The target was cytochrome C554 from Alphaproteobacteria.

Target sequence: MKRVATAAAIAAVSIWAAGAASADPAAGREKAAMCQVCHGLDGIGKNPEVPHIAGESEIYLMAQLRAFRSGERQHQQMSIIAQSLSDEDIRDLADYYASIKFEVTVPDY

Starting minibinder sequence: SEDDGLTEEERREQRRIMKKFMENPAGRKLVRKFLNMLEKMVAEGSDPRDIQSMIRSLRANLRIIEEAMGADNPDVREFRRRFDEAVRRSQ

Structure prediction before any mutation:
Amino acid sequence: MKRVATAAAIAAVSIWAAGAASADPAAGREKAAMCQVCHGLDGIGKNPEVPHIAGESEIYLMAQLRAFRSGERQHQQMSIIAQSLSDEDIRDLADYYASIKFEVTVPDY
Amino acid sequence: SEDDGLTEEERREQRRIMKKFMENPAGRKLVRKFLNMLEKMVAEGSDPRDIQSMIRSLRANLRIIEEAMGADNPDVREFRRRFDEAVRRSQ
């Protein structure tokens, strides 16, 4: 007599499929305390000198935060912020801001 | 009372995130690093545009910190006192 496969085997397969390490935008949002004042939680710059970073490339954001942290790129305020960030913080923050969706309207001239 | 374009829910979330950060000693240390830099810039007579940019950013941060932690919080009182003195000296 052949044994019938149990639902437990299917559940075990599902568990193993979820193991990929992915960036966590929710964790990035929780870390955005000092970012949000200038860049917003929506990634829209809150004063004229601050760029919008909503939906910006995650690779670019990580590279820039690492550059500020190392001193390769210098800004009096961003260098202070970036020096406080771990590698995990940089990944999570970049993932959060990169995950923001925005729409562009081009004026019809 | 200020019209910053945020809904009340967005403002509540802003305060929640800031409060969690300020409850960590690393968060308070970061604010002190900003204050240290501002005080240094003023004392050294840095470019007035750079000083005003730092003042603008720190003022906005301190407003949210005060809303999140309360004006009577001892760290908040330290931050406000140091900020106000640096602003006075920059004028």
């Amino acid at each position: 007599m052949k044994r019938v496969a149990t639902a437990a085997a299917i559940a075990a397969v599902s568990i193993w499929a979820a193991g990929a390490a992915s960036a966590d935008p929710a964790a990035g949002r929780e870390k955005a305390a000092m970012c949000q004042v200038c860049h917003g939680l929506d990634g829209i710059g809150k004063n004229p000198e601050v760029p919008h970073i909503a939906g910006e490339s995650e690779i670019y954001l990580m590279a820039q935060l690492r550059a500020f942290r190392s001193g390769e790129r210098q800004h009096q305020q961003m260098s202070i912020i970036a020096q406080s960030l771990s590698d995990e913080d940089i990944r999570d923050l970049a993932d959060y801001y990169a995950s923001i969706k925005f729409e562009v309207t081009v004026p019809d001239y | 009372s200020e019209d910053d374009g945020l809904t009340e829910e967005e403002r509540r979330e802003q305060r929640r995130i800031m409060k969690k950060f300020m409850e960590n000693p690393a968060g308070r240390k970061l604010v002190r690093k900003f204050l240290n830099m501002l005080e240094k810039m003023v004392a050294e007579g840095s470019d007035p545009r750079d000083i005003q940019s730092m003042i603008r950013s720190l003022r906005a941060n301190l407003r949210i910190i005060e809303e999140a932690m309360g004006a009577d919080n001892p760290d908040v009182r330290e931050f406000r006192r140091r900020f106000d003195e640096a602003v006075r000296r920059s004028q």

All structures and outcomes here were computed, so each verdict reflects a predicted interface and not a measured affinity.

## Mutant 1: Q14R, F34L, S57F

With Q14R, F34L and S57F together, predicted binding was essentially unchanged, and the starting design remained the reference. In binder helix 1, R14 kept the glutamine's packing and backbone hydrogen bond with target Q36. In helix 3, F57 traded a hydrogen bond to target Q77 for packing against M34, C38, Q77 and I81. In helix 2, L34 reached only target I80, whereas phenylalanine had also covered M34, Q77 and I81. A gain and a loss may have cancelled, although this mutant could not separate them.

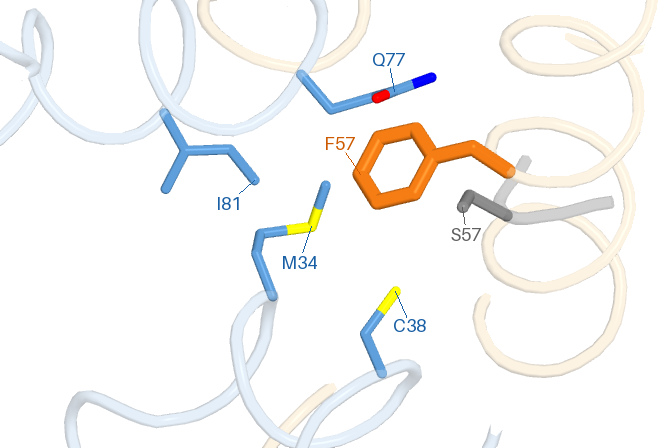
S57F beside target M34, C38, Q77 and I81, with the old side chain gray, the new one orange and target residues blue. Throughout, dashed lines are the polar contacts of just the one model drawn; the text goes by what most predictions agree on, which may be fewer bonds.

## Mutant 2: F34L

F34L alone was predicted to be harmless but no help, and it was not kept. Leucine still met target Q77 and I80 but no longer reached M34 or I81. Binder D50 also lost its packing against target Q76, and binder S53 its backbone hydrogen bond to Q77. The contacts did not explain why these losses cost so little.

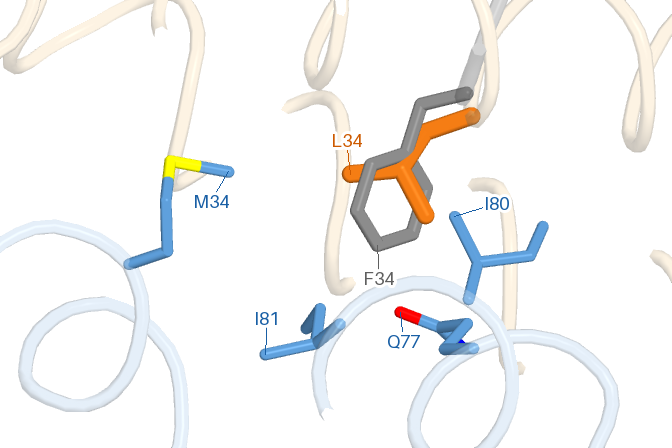
F34L with target M34, Q77, I80 and I81.

## Mutant 3: Q14N

Predicted binding was weaker with Q14N. Asparagine carries the same amide on a side chain one carbon shorter, and it retained both the packing and the backbone hydrogen bond with target Q36. The shorter reach may have fitted less well, but the contacts gave no clear reason.

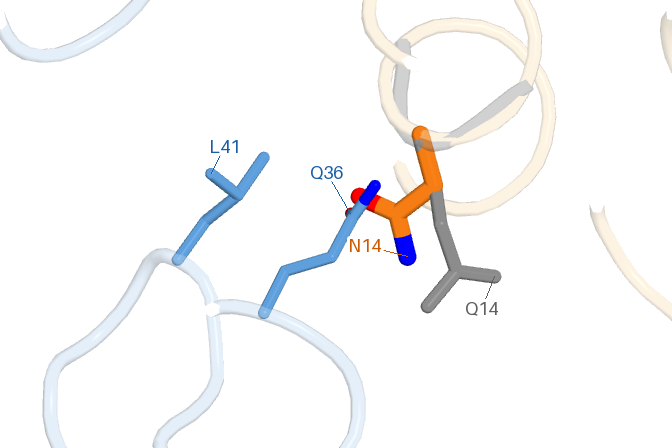
Q14N near target Q36 and L41.

## Mutant 4: Q14S, I17N, M18V

The helix 1 replacements Q14S, I17N and M18V were strongly disfavored by the calculation. S14 still hydrogen-bonded to target Q36. However, I17 had rested against target R29, A33 and L41, and N17 kept only A33, while V18 merely grazed the A33 that methionine had packed against. The salt bridge from binder R16 to target E30 also disappeared. Stripping nonpolar surface from this helix face was a likely cause, though no single replacement could be blamed.

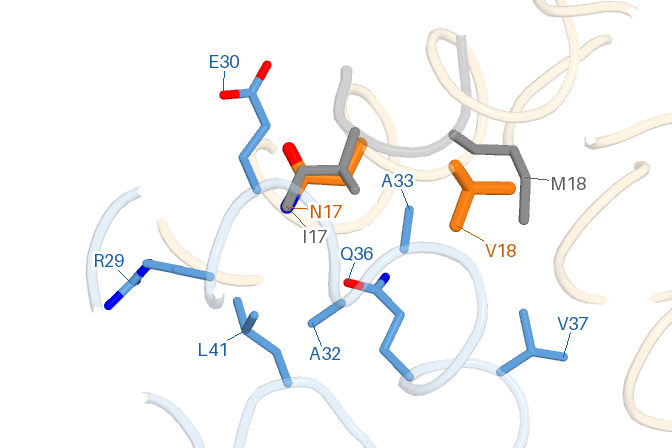
I17N and M18V facing target R29, E30, A32, A33, Q36, V37 and L41.

## Mutant 5: S57F

S57F by itself improved predicted binding, and this mutant became the reference. Serine had offered a hydrogen bond to target Q77, whereas the phenyl ring lay against M34, C38 and Q77. Covering the nonpolar, sulfur-containing residues was probably worth more than a hydrogen bond that water could also supply. Nearby, binder D50 and M54 gained backbone hydrogen bonds to target Q76, while binder S53 lost its backbone bond to Q77.

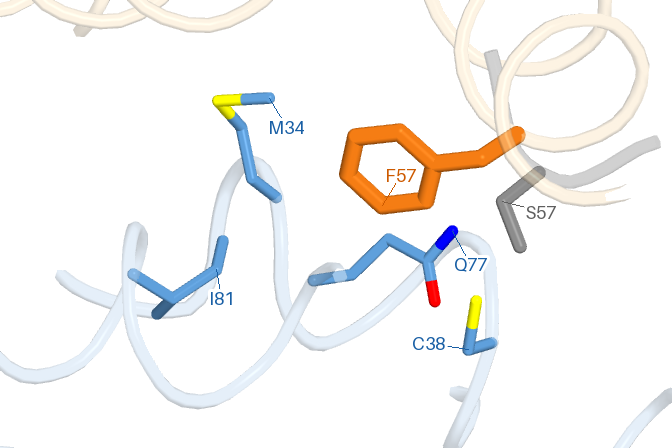
S57F among target M34, C38, Q77 and I81.

## Mutant 6: F57W

Enlarging the ring with F57W reduced predicted binding. Tryptophan stayed on target M34 and Q77 but lost C38, and binder S53 lost its remaining hydrogen bond to Q77. Binder K33 picked up a contact with target I80, apparently too little to compensate. The site seemed to reward the shape of phenylalanine more than sheer aromatic size.

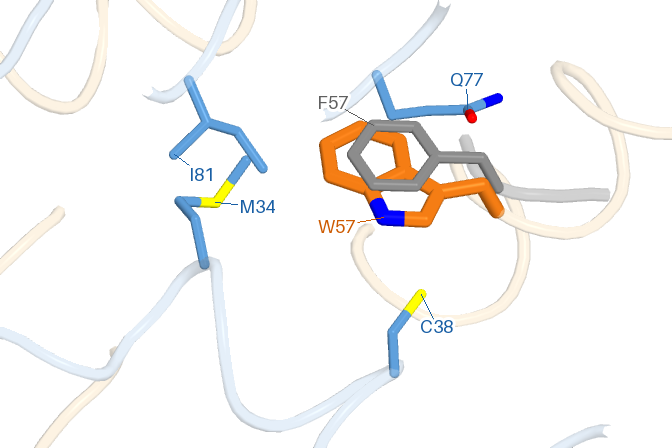
F57W with target M34, C38, Q77 and I81.

## Mutant 7: E13A

E13A was predicted to be very harmful. This helix 1 glutamate had lain against target R29 and formed a salt bridge with it, despite sitting near the like-charged target E30. Alanine made no lasting contact, the binder shifted, and its R16 and K20 both lost their salt bridges to E30. New contacts from binder F21 and N24 did not make up the difference, suggesting that E13 helped hold the whole charged cluster in register.

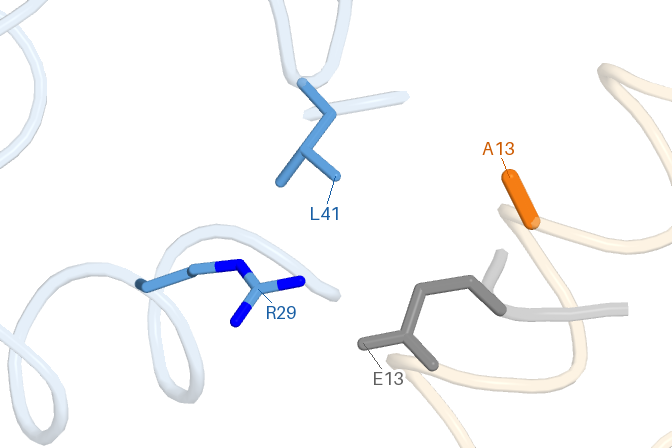
E13A near target R29 and L41.

## Mutant 8: F34W

Predicted binding was much weaker after F34W. Tryptophan kept target M34 and I81 and added hydrogen bonds to S84 and the I81 backbone, but it left Q77 and I80. In helix 1, binder E13 stopped packing against target R29, and binder R16 lost its salt bridge to E30. Making room for the larger ring probably disturbed the rest of the interface by more than the new bonds were worth.

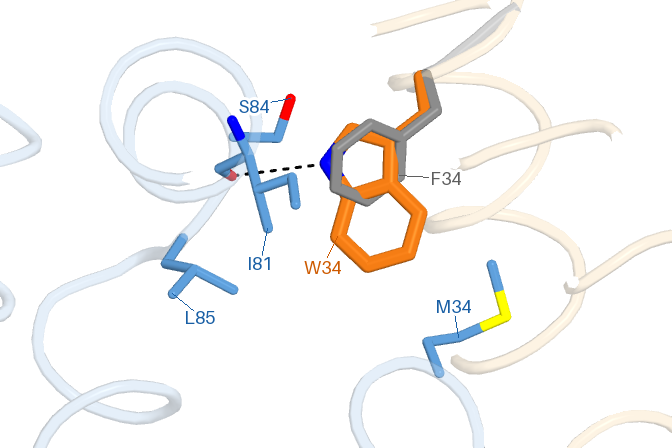
F34W with target M34, I81, S84 and L85, the old binder laid onto the new pose.

## Mutant 9: F34L

F34L, now made alongside F57, was disfavored by the calculation. Leucine held only target I80, giving up M34, Q77 and I81, although binder F57 extended to I81. The same replacement had been neutral with serine at position 57, so its cost depended on the background. This also fitted the idea that L34 had masked the benefit of F57 in mutant 1.

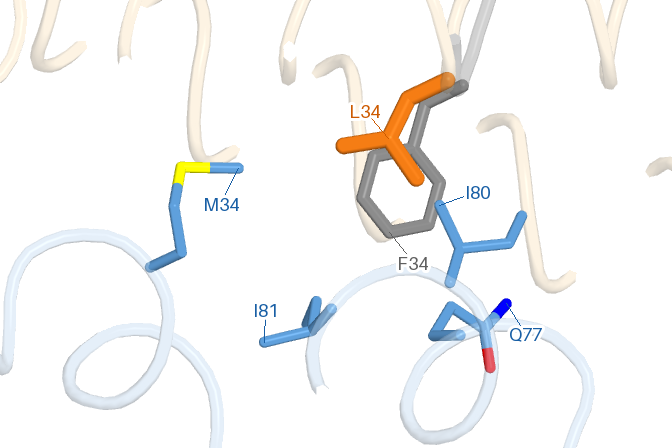
F34L beside target M34, Q77, I80 and I81.

## Mutant 10: K20N, F21M, K33L

Combining K20N, F21M and K33L greatly reduced predicted binding. The binder adopted a different pose, in which N20 had nothing to replace the lysine's salt bridge to target E30. F21 had covered target A33 and M34, but M21 landed on Q76 and I80. Binder K33 had only skimmed target I80 and Q83, and L33 found no stable partner. Losing the helix 1 anchors plausibly let the binder move, though the replacements were not tested separately.

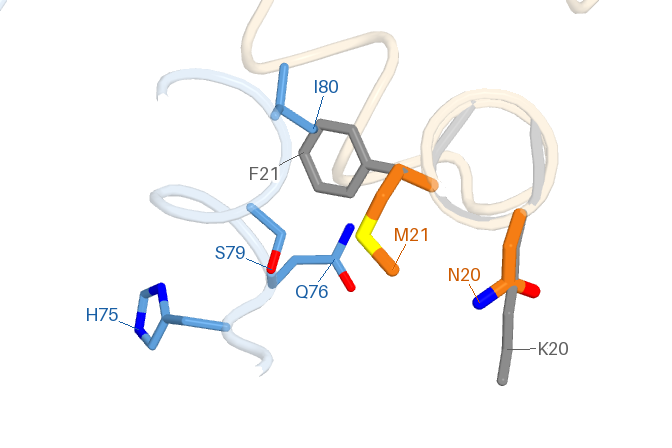
F21M and K20N with target H75, Q76, S79 and I80, the old binder laid onto the new pose.

## Mutant 11: F21W, F34K, F57H

The calculation strongly disfavored F21W, F34K and F57H as a set. No reliable binding arrangement emerged, so there were no new contacts to interpret. In the reference, each of these phenylalanines had touched target M34, one from each helix. Introducing extra bulk, a charge and a more polar ring at once probably broke up that hydrophobic cluster.

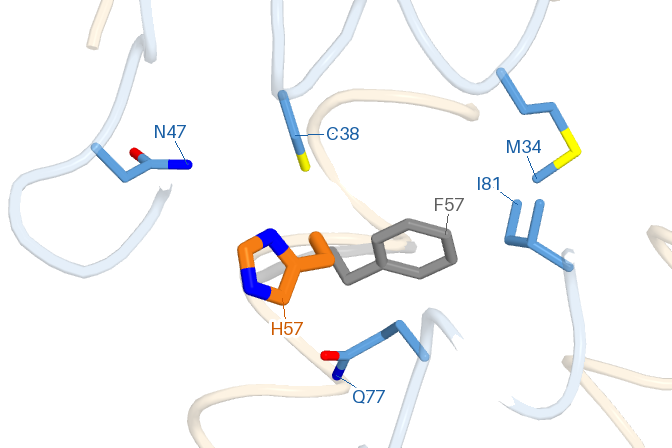
F57H with target M34, C38, N47, Q77 and I81, the mutant laid onto the earlier design's pose.

## Mutant 12: K20G, S53V, F57W

K20G, S53V and F57W together were predicted to be harmful. Glycine, which also tends to destabilize helices, removed a salt bridge to target E30. V53 exchanged a hydrogen bond to target Q77 for packing against Q76, Q77 and I80. W57 met target M34 and I81 and hydrogen-bonded to the M34 backbone, but left C38 and Q77. The binder shifted and its R16 lost E30 too, so the added packing may have been outweighed by lost charge pairing.

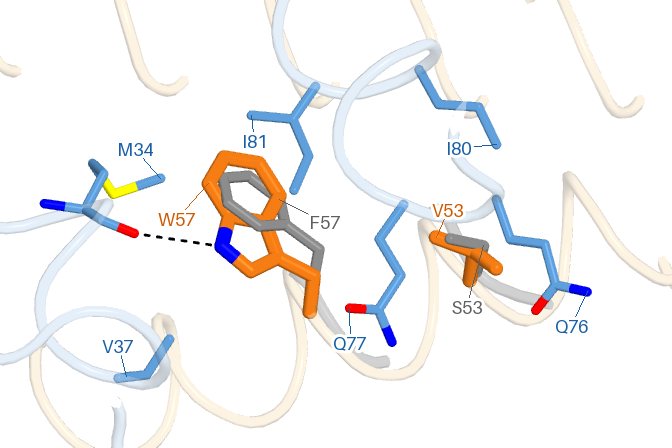
F57W and S53V with target M34, V37, Q76, Q77, I80 and I81, the old binder laid onto the new pose.

## Mutant 13: E13Y, F57K, I64V

With E13Y, F57K and I64V, predicted binding was far weaker, and the binder could not be placed with any certainty. Tyrosine removed the charge that had paired with target R29, while lysine put a charge where a ring had covered target M34 and C38. Those seemed likelier causes than trimming binder I64, which had only brushed target V37.

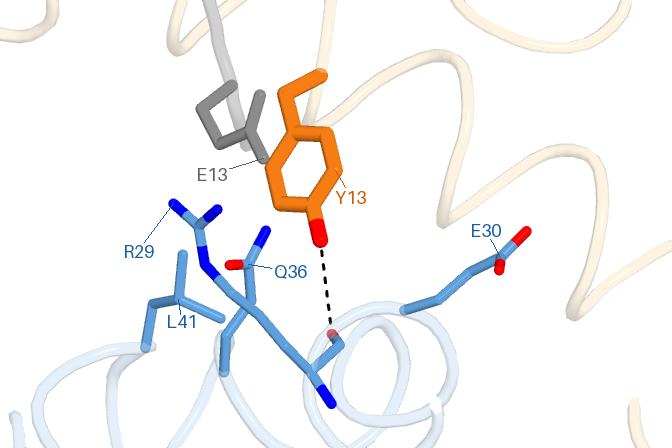
E13Y near target R29, E30, Q36 and L41.

## Mutant 14: A60R

A60R sharply reduced predicted binding. The helix 3 alanine had scarcely reached target V37, and arginine packed against it with no other contact changing. A bulky, charged group might be awkward beside a valine, but the contacts did not account for so large a drop.

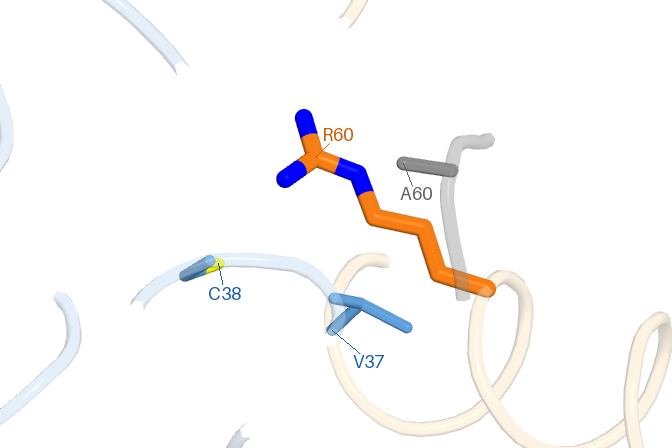
A60R beside target V37 and C38.

## Mutant 15: D50N

D50N was predicted to be harmful. The helix 3 aspartate had made a backbone hydrogen bond with target Q76, while asparagine leaned on I80 instead. Binder F21, N24 and K33 gained contacts, but E13 lost its packing against target R29, and R16 its salt bridge to target E30. Although nearly the same size, the neutral residue seemed to alter how the binder sat as far away as helix 1.

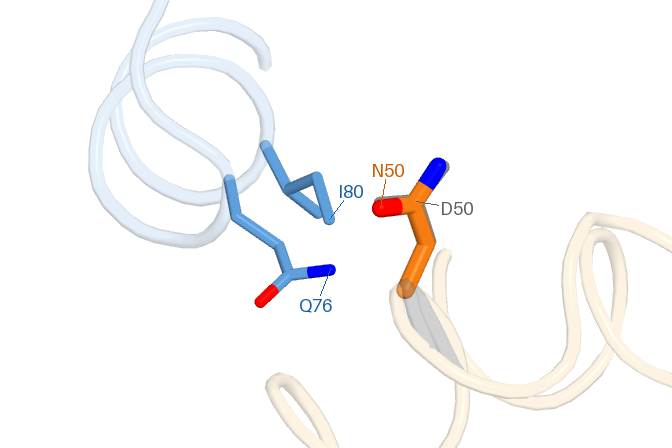
D50N with target Q76 and I80, the old binder laid onto the new pose.

## Mutant 16: Q14R, M37Q, A60R

Q14R, M37Q and A60R together gave stronger predicted binding, and all were carried into the new reference. R14 preserved the packing and backbone hydrogen bond with target Q36, Q37 touched target I80 as methionine had, and R60 rested on target V37. Elsewhere, binder M18 gained target M34 and binder K33 gained I80.

Because A60R alone had been strongly disfavored, its effect seemed to depend on one or both companion replacements. The slightly broader packing may have helped, but it did not fully explain the reversal, and no replacement could take the credit alone.

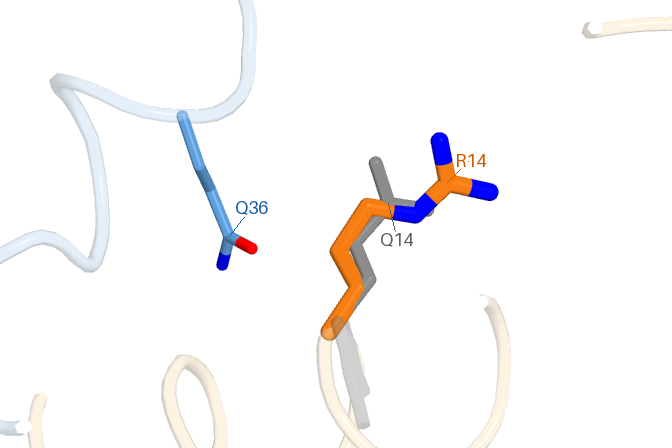
Q14R beside target Q36.

## Mutant 17: E13Y, F34I, F57V

E13Y, F34I and F57V were jointly predicted to be very harmful, and the reference stood. The model settled on no trustworthy pose. Tyrosine could not form the salt bridge to target R29, and the smaller, branched isoleucine and valine probably could not span the surface that the rings had covered around target M34. Their separate contributions remained unknown.

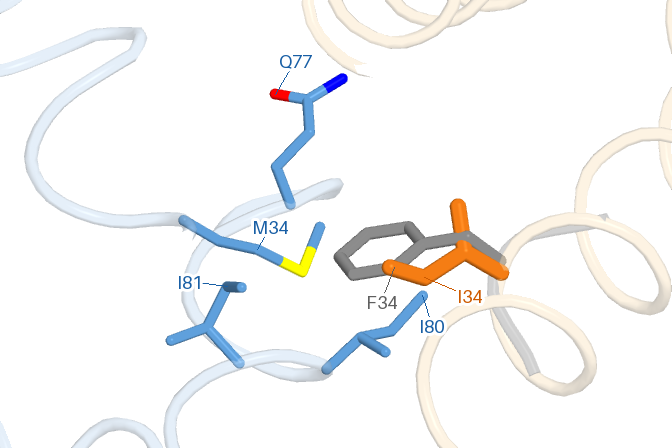
F34I with target M34, Q77, I80 and I81, the mutant laid onto the earlier design's pose.

## What the predictions favored

The best design overall was mutant 16, carrying Q14R, M37Q, S57F and A60R. Its interface was modelled with confidence, and its predicted binding was much stronger than that of the starting design.

Final sequence: SEDDGLTEEERRERRRIMKKFMENPAGRKLVRKFLNQLEKMVAEGSDPRDIQSMIRFLRRNLRIIEEAMGADNPDVREFRRRFDEAVRRSQ

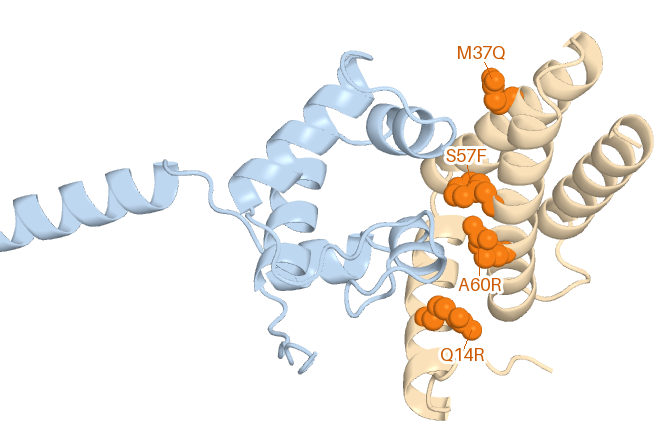
The whole final complex, with the target pale blue, the binder pale orange and side chains that differ from the start as orange spheres.

The predictions favored a binder that surrounded target M34 with phenylalanines. Binder F21 also covered target A33, F34 spanned Q77, I80 and I81, and F57 reached C38 and Q77. S57F was the only replacement predicted to help on its own. Size mattered, since tryptophan was disfavored at both 34 and 57, as was leucine at 34 once F57 was present.

Along helix 1, the calculation favored an acidic E13 facing target R29, basic R16 and K20 facing target E30, and nonpolar I17 and M18 over target A33. Binder position 14 accepted the long side chains of glutamine and, in combination, arginine, while asparagine fared worse. In helix 3, aspartate was preferred to asparagine at position 50 beside target Q76, and R60 was favored only together with R14 and Q37.

By these predictions, the changes to avoid were removing the helix 1 salt bridges, making the hydrophobic core polar or charged, and adding bulk that gained local contacts while pulling helix 1 out of register with target R29 and E30.